Researcher: The target is cob(I)yrinic acid a,c-diamide adenosyltransferase from Eubacteriales.

Target sequence: MNKGMIHIYCGNGKGKTTAAVGLCARFAGSGKNALFAYFLKGQNSSEIPSLQKLGVTIIKPVQPKKFIPYMNEWELAECKQAQRLCIREITDLLKTGEYGMLVLDEILDAVSLNIIEETDVLSIIKNYPDTEVVLTGRNPSPALADIADYISRIEPVRHPYEKGISARLGIEY

Starting nanobody, numbered sequentially along its chain: QVQLVESGGGLVQPGRSLRLSCAASGYTISNRDMAWYRQAPGKQRELVASINTVGKAFYADSVKGRFTISRDNGKNTVYLQMNSLKPEDTAVYYCNVLGWIYWGQGTQVTVSS

The predicted pose of the binder on its target:
């Protein structure tokens, strides 16, 4: 693998994580190792067992039980500690030289909420230039957008929530 | 409640071997990626090896070729086989689930002549 490229899946529509999962599955199917890290997501997602069967390494920190704006100082500190531990674990795993792809799911939101320092994300990209990196979330920062090779924005045109249909197992989670 | 208990450490001479065990109780490890870490005095805890749910193992450069991580899901246990031990391997060794912030007491490994 020569130079790795930087992918952003962003926007307010459904499909950002699904696109990253699909790209990760394609990469793993080529016989190469991928590392898939979840941020901010509190519950298990149905794609995780499928990614594990493909041999993808999963990092999923202890997730907050409530939305971040409603956390007290202790809860927020614990949330930040868990997410930042994931950054360190990602770096340690990348140092093995065994991974060709890194997916950072919801990292853009973790950065904009000041849970994860932007400089930590930029450092990973700088220090591992041969690794394909995939970032998801609502809105990239200007710095992250500037370094991206692919930016795909997903926006909702129609959604069943407008008709009162709730999230469904295997579809939204 | 949930416990991860490390064992198998000790004092050994350089070049010898030790096998560490990590027994989990109150939690089934078969669907989580597991890892061994170590912390030498005055240093930050560092990853030593990890093993995913399909048995692929990954190693820090400092231990590649000398250490082997394995798992026995039937016994709910993770192992670290440490061969050709060096004084630099002296540390407290911990196992954990990738992403968990809570740590057990660990097991001391001391490599000294």
């Amino acid at each position: 693998m020569n130079k790795g490229m930087i992918h952003i899946y962003c926007g307010n529509g459904k499909g950002k994580t699904t696109a990253a999962v699909g790209l990760c599955a394609r990469f793993a199917g080529s016989g190469k190792n991928a590392l898939f890290a979840y941020f901010l997501k509190g519950q298990n997602s149905s794609e995780i067992p499928s990614l594990q069967k493909l041999g993808v390494t999963i990092i999923k920190p202890v997730q907050p039980k409530k939305f971040i704006p409603y956390m007290n100082e202790w809860e927020l500190a614990e949330c930040k500690q868990a997410q930042r531990l994931c950054i360190r674990e990602i770096t340690d795993l990348l140092k093995t030289g065994e991974y060709g792809m890194l997916v950072l799911d919801e990292i853009l939101d973790a950065v904009s909420l000041n849970i994860i320092e932007e400089t930590d994300v930029l450092s990973i990209i700088k220090n591992y230039p041969d690794t394909e990196v995939v970032l998801t979330g609502r809105n990239p920062s200007p710095a992250l957008a500037d370094i991206a090779d692919y930016i795909s924005r997903i926006e909702p045109v129609r959604h069943p929530y407008e008709k009162g249909i709730s999230a469904r197992l295997g579809i939204e989670y | 409640q949930v416990q991860l208990v490390e064992s198998g450490g000790g004092l050994v001479q350089p070049g010898r071997s030790l096998r560490l065990s990590c027994a989990a109780s109150g939690y089934t490890i078969s669907n989580r990626d597991m890892a061994w870490y170590r912390q030498a005095p005055g240093k930050q805890r560092e990853l030593v090896a990890s093993i995913n749910t399909v048995g692929k193992a990954f190693y820090a450069d400092s231990v590649k070729g000398r250490f082997t991580i394995s798992r026995d899901n039937g016994k709910n246990t993770v192992y670290l086989q440490m061969n050709s031990l060096k004084p630099e391997d002296t540390a407290v060794y911990y196992c954990n689930v990738l992403g968990w912030i809570y740590w057990g007491q660990g097991t001391q490994v001391t490599v000294s002549s």

Modeller: All structures and binding effects here are computed, and confirming them would take experiments.

Researcher: How do threonine in place of Val54, arginine in place of Lys56 and glutamine in place of Gly99 affect the bound state?

Modeller: It is predicted to be greatly destabilised. In the starting nanobody, CDR2's Val54 rests against target Lys53, and Lys56 hydrogen-bonds to target Asn33. In CDR3, Gly99's backbone bonds to target Glu89. The variant has no reliable pose. Glutamine may crowd the space glycine leaves, but any of the mutations could be responsible.

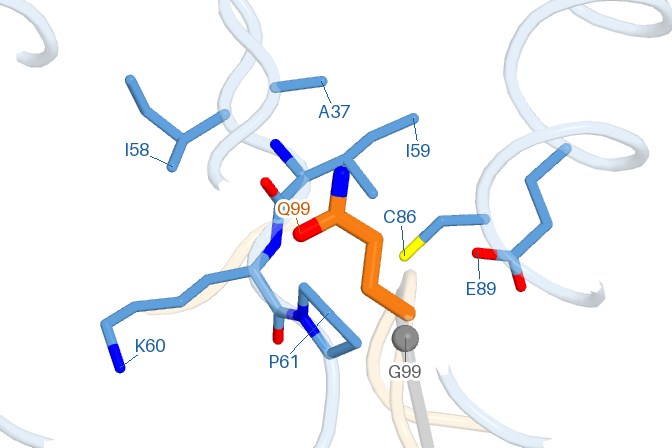
Glutamine in place of Gly99, overlaid on the earlier pose near target Lys60 and Glu89, with the old side chain gray, the new orange and the target blue. Here and below, any dashes link polar atoms that lie close in one sampled model; the text goes by what most predictions agree on, which may be fewer bonds.

Researcher: Do aspartate in place of Arg32 and glutamate in place of Thr53 favour binding or disfavour it?

Modeller: They strongly disfavour it in the prediction. Arg32, in CDR1, bonds to the backbone of target Lys60, while Thr53 lies against target Gln52. No convincing pose remains. Aspartate is shorter than arginine and lacks its hydrogen-bond donors, which may matter, though the mutations cannot be separated.

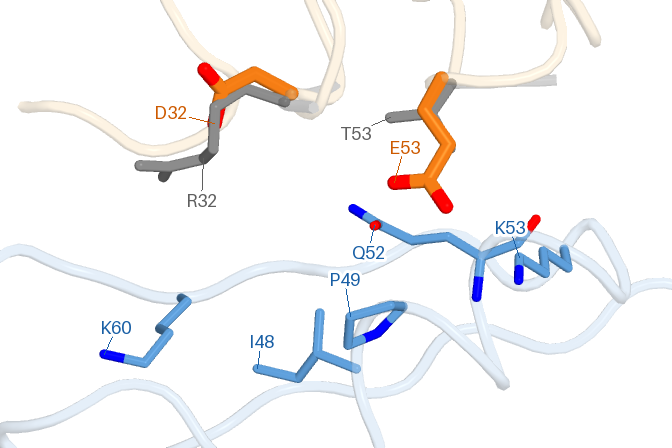
Aspartate in place of Arg32 and glutamate in place of Thr53, overlaid on the earlier pose near target Gln52, Lys53 and Lys60.

Researcher: Does the nanobody bind better with serine in place of Thr28, aspartate in place of Asn31 and threonine in place of Asn52?

Modeller: No, predicted binding is about the same. Position 28 makes no lasting contact either way. Position 31 bonds to target Gln52 through its backbone, which aspartate preserves. Thr52 gives up asparagine's bond to the backbone of target Gly55, and Val54 loses its packing. The running best remains the starting design.

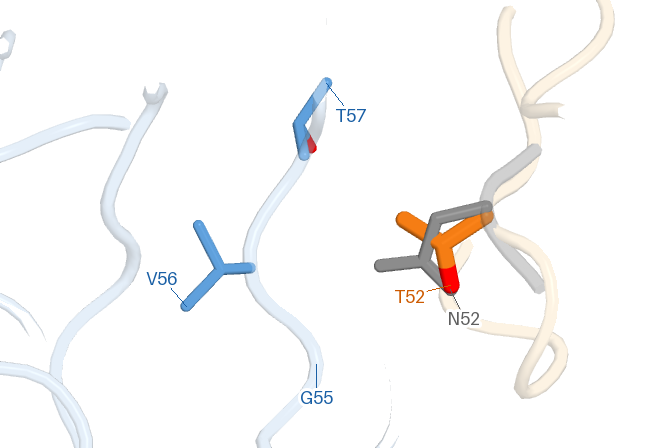
Threonine in place of Asn52, beside target Gly55, Val56 and Thr57.

Researcher: What is the impact of threonine in place of Asn52 alone?

Modeller: The modelled bound state is destabilised. The pose becomes uncertain, plausibly because threonine is too short to replace the amide's bond to target Gly55. That bond also disappears in the previous step, however, and the contacts don't explain why it is tolerated there.

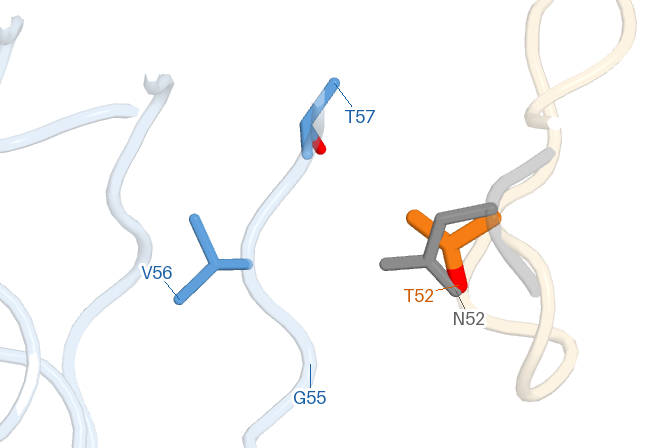
Threonine in place of Asn52, overlaid on the earlier pose near target Gly55 and Thr57.

Researcher: Is binding favoured by asparagine in place of Ser50, phenylalanine in place of Lys56 and arginine in place of Ile101?

Modeller: It is predicted to be heavily disfavoured. Ser50 only grazes target Leu93, while CDR3's Ile101 lies along target Glu78, Gln81, Ala82 and Leu85. Phenylalanine cannot make Lys56's side-chain hydrogen bond, and arginine puts a long, charged group where isoleucine packs. Either might contribute, but there is no dependable pose to inspect.

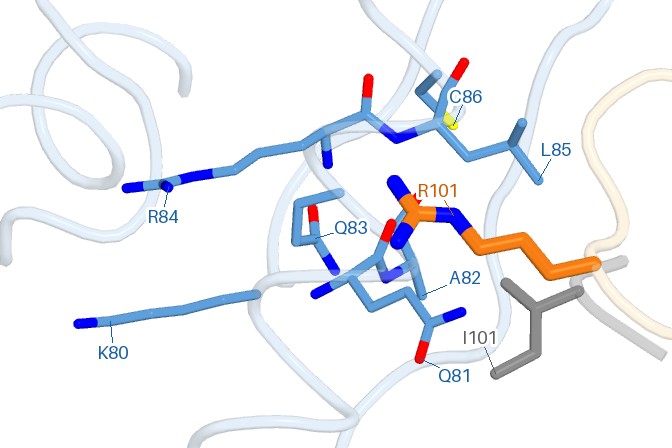
Arginine in place of Ile101, overlaid on the earlier pose near target Gln81, Ala82 and Leu85.

Researcher: Does it bind better with serine in place of Asp33, threonine in place of Val54 and aspartate in place of Tyr59?

Modeller: No, the prediction is far worse. The nanobody's Asp33 bonds to the backbone of Ile58 on a target strand, and Tyr59 brushes target Thr96. Serine may not reach that strand, and threonine makes Val54's contact more polar. The variant finds no settled pose, so the cause stays open.

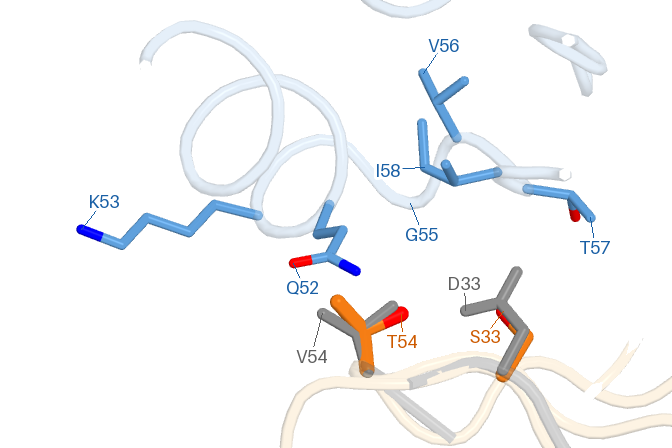
Serine in place of Asp33 and threonine in place of Val54, overlaid on the earlier pose near target Lys53 and Ile58.

Researcher: How do aspartate in place of Ser30, isoleucine in place of Leu98 and glycine in place of Ile101 affect the bound state?

Modeller: It is predicted to be greatly stabilised, and this becomes the running best. Position 30 has no steady contact before or after. Leu98 skims several target residues, whereas Ile98 packs against hydrophobic Leu93. Gly101 abandons isoleucine's contacts altogether.

Elsewhere, framework Tyr37 switches its hydrogen bond from target Glu89 to Asp92, Arg32 loses its bond to target Lys60, and Tyr102 loses its bond to target Glu78. A smaller residue at 101 may let CDR3 settle differently, but no mutation can be credited individually.

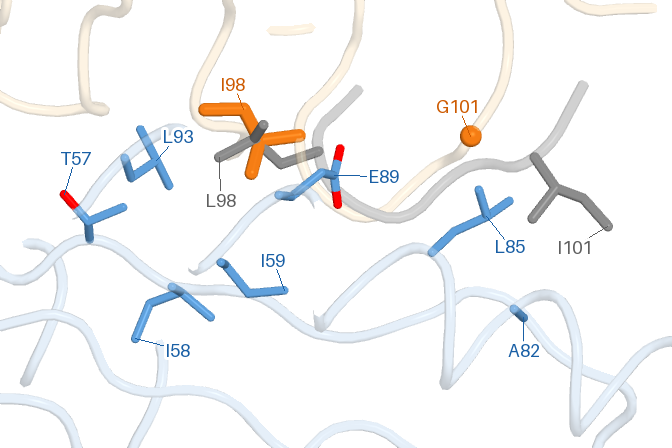
Isoleucine in place of Leu98 and glycine in place of Ile101, with target Leu85, Glu89 and Leu93.

Researcher: Do valine in place of Arg32, leucine in place of Lys56 and threonine in place of Tyr59 favour binding?

Modeller: They sharply disfavour it in the model. In the running best, Arg32 has no steady contact, and Lys56 and Tyr59 only brush target Asn33 and Thr96 respectively. Such light contacts don't explain why the variant lacks a credible pose.

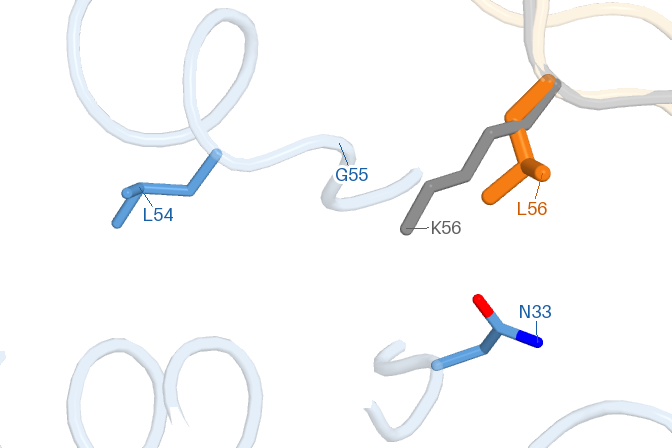
Leucine in place of Lys56, overlaid on the earlier pose near target Asn33 and Gly55.

Researcher: Does it bind better with phenylalanine in place of Tyr59?

Modeller: No, about the same is expected. Both rings just graze target Thr96, which suggests the hydroxyl contributes little. The running best keeps tyrosine.

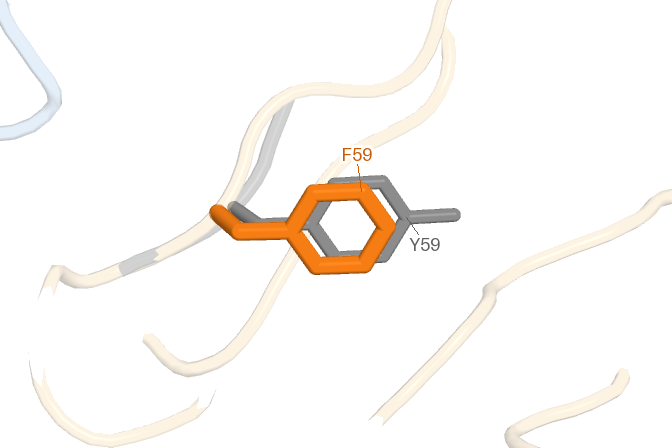
Phenylalanine in place of Tyr59, with no target residue near enough to be drawn.

Researcher: What does tyrosine in place of Thr53 do to the bound state?

Modeller: It is predicted to destabilise it severely. Threonine lightly touches target Gln52, while tyrosine packs against both Gln52 and Lys53, so more contact need not help. A bulky ring may sit poorly against this polar helix, although the contacts alone don't account for the loss.

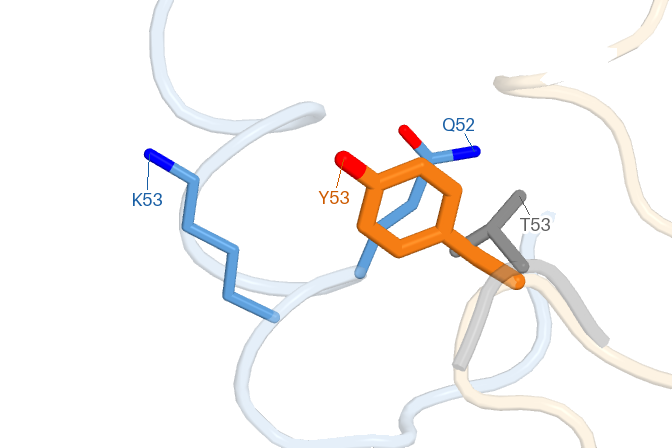
Tyrosine in place of Thr53, beside target Gln52 and Lys53.

Researcher: Do leucine in place of Tyr59, tyrosine in place of Ile98 and lysine in place of Gly99 favour binding or disfavour it?

Modeller: They strongly disfavour it, by prediction. Tyr59's contact is light, but Ile98 packs against target Leu93 and Gly99's backbone bonds to target Glu89. No trustworthy pose emerges. Lysine could in principle pair with that glutamate, yet two enlarged neighbours may overfill the space between the target's strand and helix.

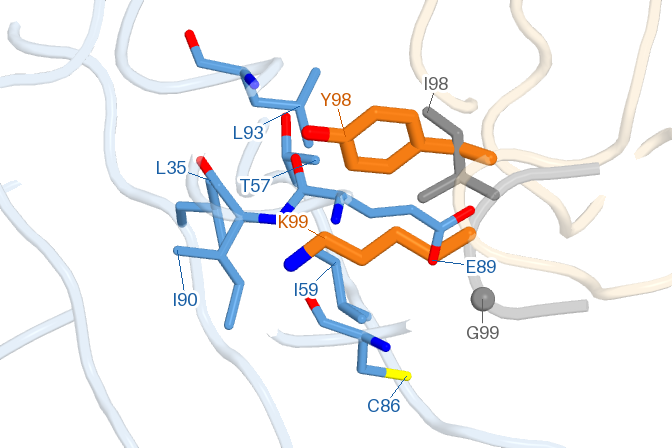
Tyrosine in place of Ile98 and lysine in place of Gly99, overlaid on the earlier pose near target Ile59, Glu89 and Leu93.

Researcher: Does it bind better with valine in place of Ile98?

Modeller: No, computed binding is about the same. Valine trades isoleucine's packing on target Leu93 for light contact with Leu93, Glu89 and the strand from Thr57 to Ile59. Either branched hydrophobic side chain seems adequate, and isoleucine stays.

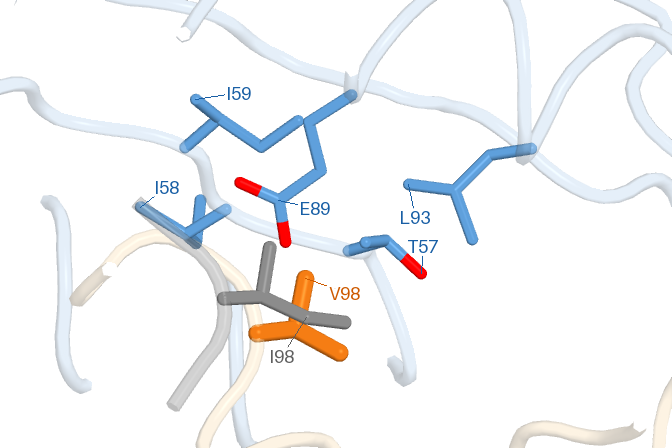
Valine in place of Ile98, among target Thr57, Ile59, Glu89 and Leu93.

Researcher: How is the bound state affected by isoleucine in place of Asp33, tryptophan in place of Val97 and methionine in place of Gly99?

Modeller: It is greatly destabilised in the prediction. Asp33 now rests against target Thr57, Val97 grazes target Glu89, and Gly99's backbone bonds to that glutamate. The variant cannot be placed reliably. Lost polarity at 33 or added bulk in CDR3 could each be the reason.

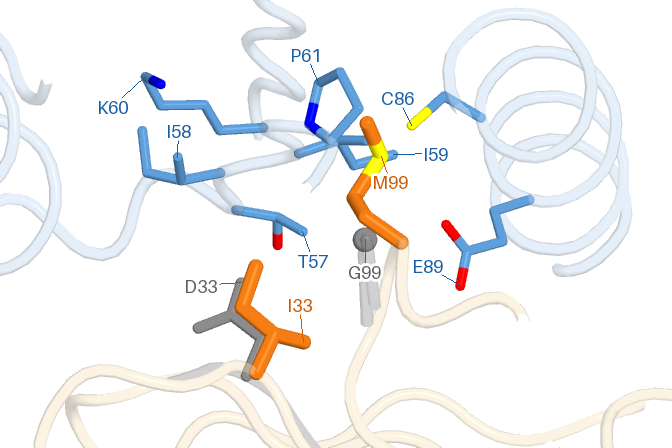
Isoleucine in place of Asp33 and methionine in place of Gly99, overlaid on the earlier pose near target Thr57, Ile58 and Glu89.

Researcher: Do asparagine in place of Asp33 and valine in place of Trp100 favour binding or disfavour it?

Modeller: They are predicted to favour it, and both enter the running best. Where aspartate only packs against target Thr57, asparagine hydrogen-bonds to the backbone of target Ile58. Its amide can both donate and accept, which may suit an exposed strand edge. Val100 packs against target Val62, while Trp100 has no steady contact in the preceding design.

Asn52 also gains a bond to target Thr57 and Lys56 settles against target Gly55, though Asn31 loses its bond to target Gln52. The credit cannot be divided between the mutations.

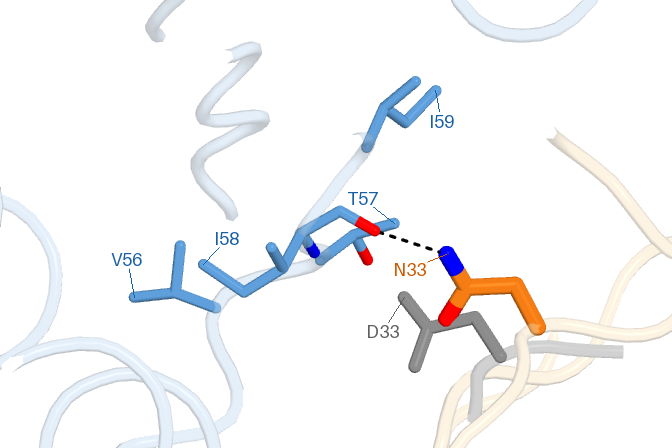
Asparagine in place of Asp33, beside target Thr57 and Ile58.

Researcher: Does it bind better with serine in place of Gly99?

Modeller: Yes, it is predicted to bind better, and serine is carried forward. It keeps the backbone bond to target Glu89 and adds a bond to the backbone of target Lys60. A small hydroxyl side chain apparently fits where glutamine, lysine and methionine may not, although those appear only alongside other mutations.

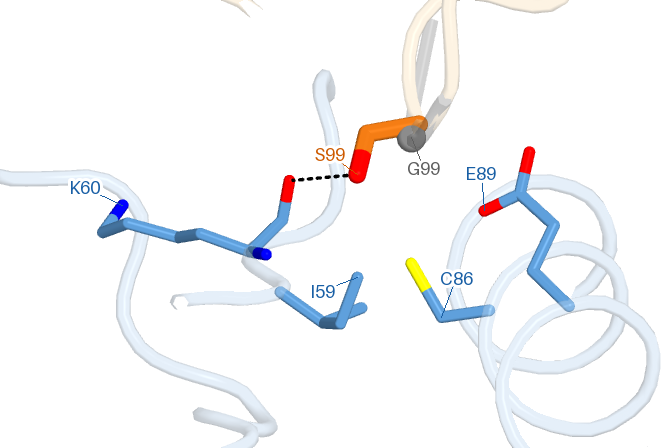
Serine in place of Gly99, beside target Lys60 and Glu89.

Researcher: Which design is best overall?

Modeller: This last one, with Asp30, Asn33, Ile98, Ser99, Val100 and Gly101. It is predicted to bind far better than the start, with a confidently modelled interface.

Final sequence: QVQLVESGGGLVQPGRSLRLSCAASGYTIDNRNMAWYRQAPGKQRELVASINTVGKAFYADSVKGRFTISRDNGKNTVYLQMNSLKPEDTAVYYCNVISVGYWGQGTQVTVSS

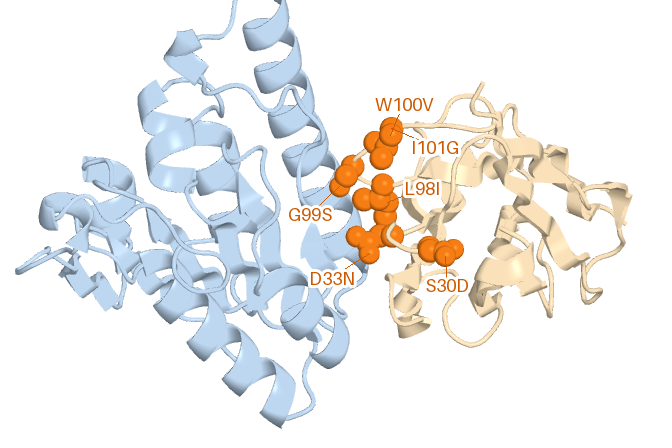
The final complex, with the target pale blue, the nanobody pale orange and side chains that differ from the start as orange spheres.

Researcher: What does this target want from a binder?

Modeller: The predictions favour compact polar side chains that reach its backbone: the nanobody's Asn52 to Gly55, Asn33 to Ile58 and Ser99 to Lys60. Serine at 99 is the only gain shown by a mutation on its own. Beside it, isoleucine or valine suits position 98, with Ile98 finally resting against target Glu89.

The framework contributes too. Tyr37 bonds to target Asp92, Leu47 covers Asp92 and Leu93, and Lys64 bonds to the backbone of Thr96. In CDR2, Thr53 bonds to target Gln52, Lys56 bonds to target Asn33, and Phe58 lies against target Asn33, Glu98 and Tyr99. Position 59 bonds to target Glu98 through its backbone and tolerates either ring tried.

The predictions argue against tyrosine at 53 and threonine alone at 52. Less certainly, because the mutations come in groups, they discourage replacing Lys56 or putting large side chains at 97 to 99.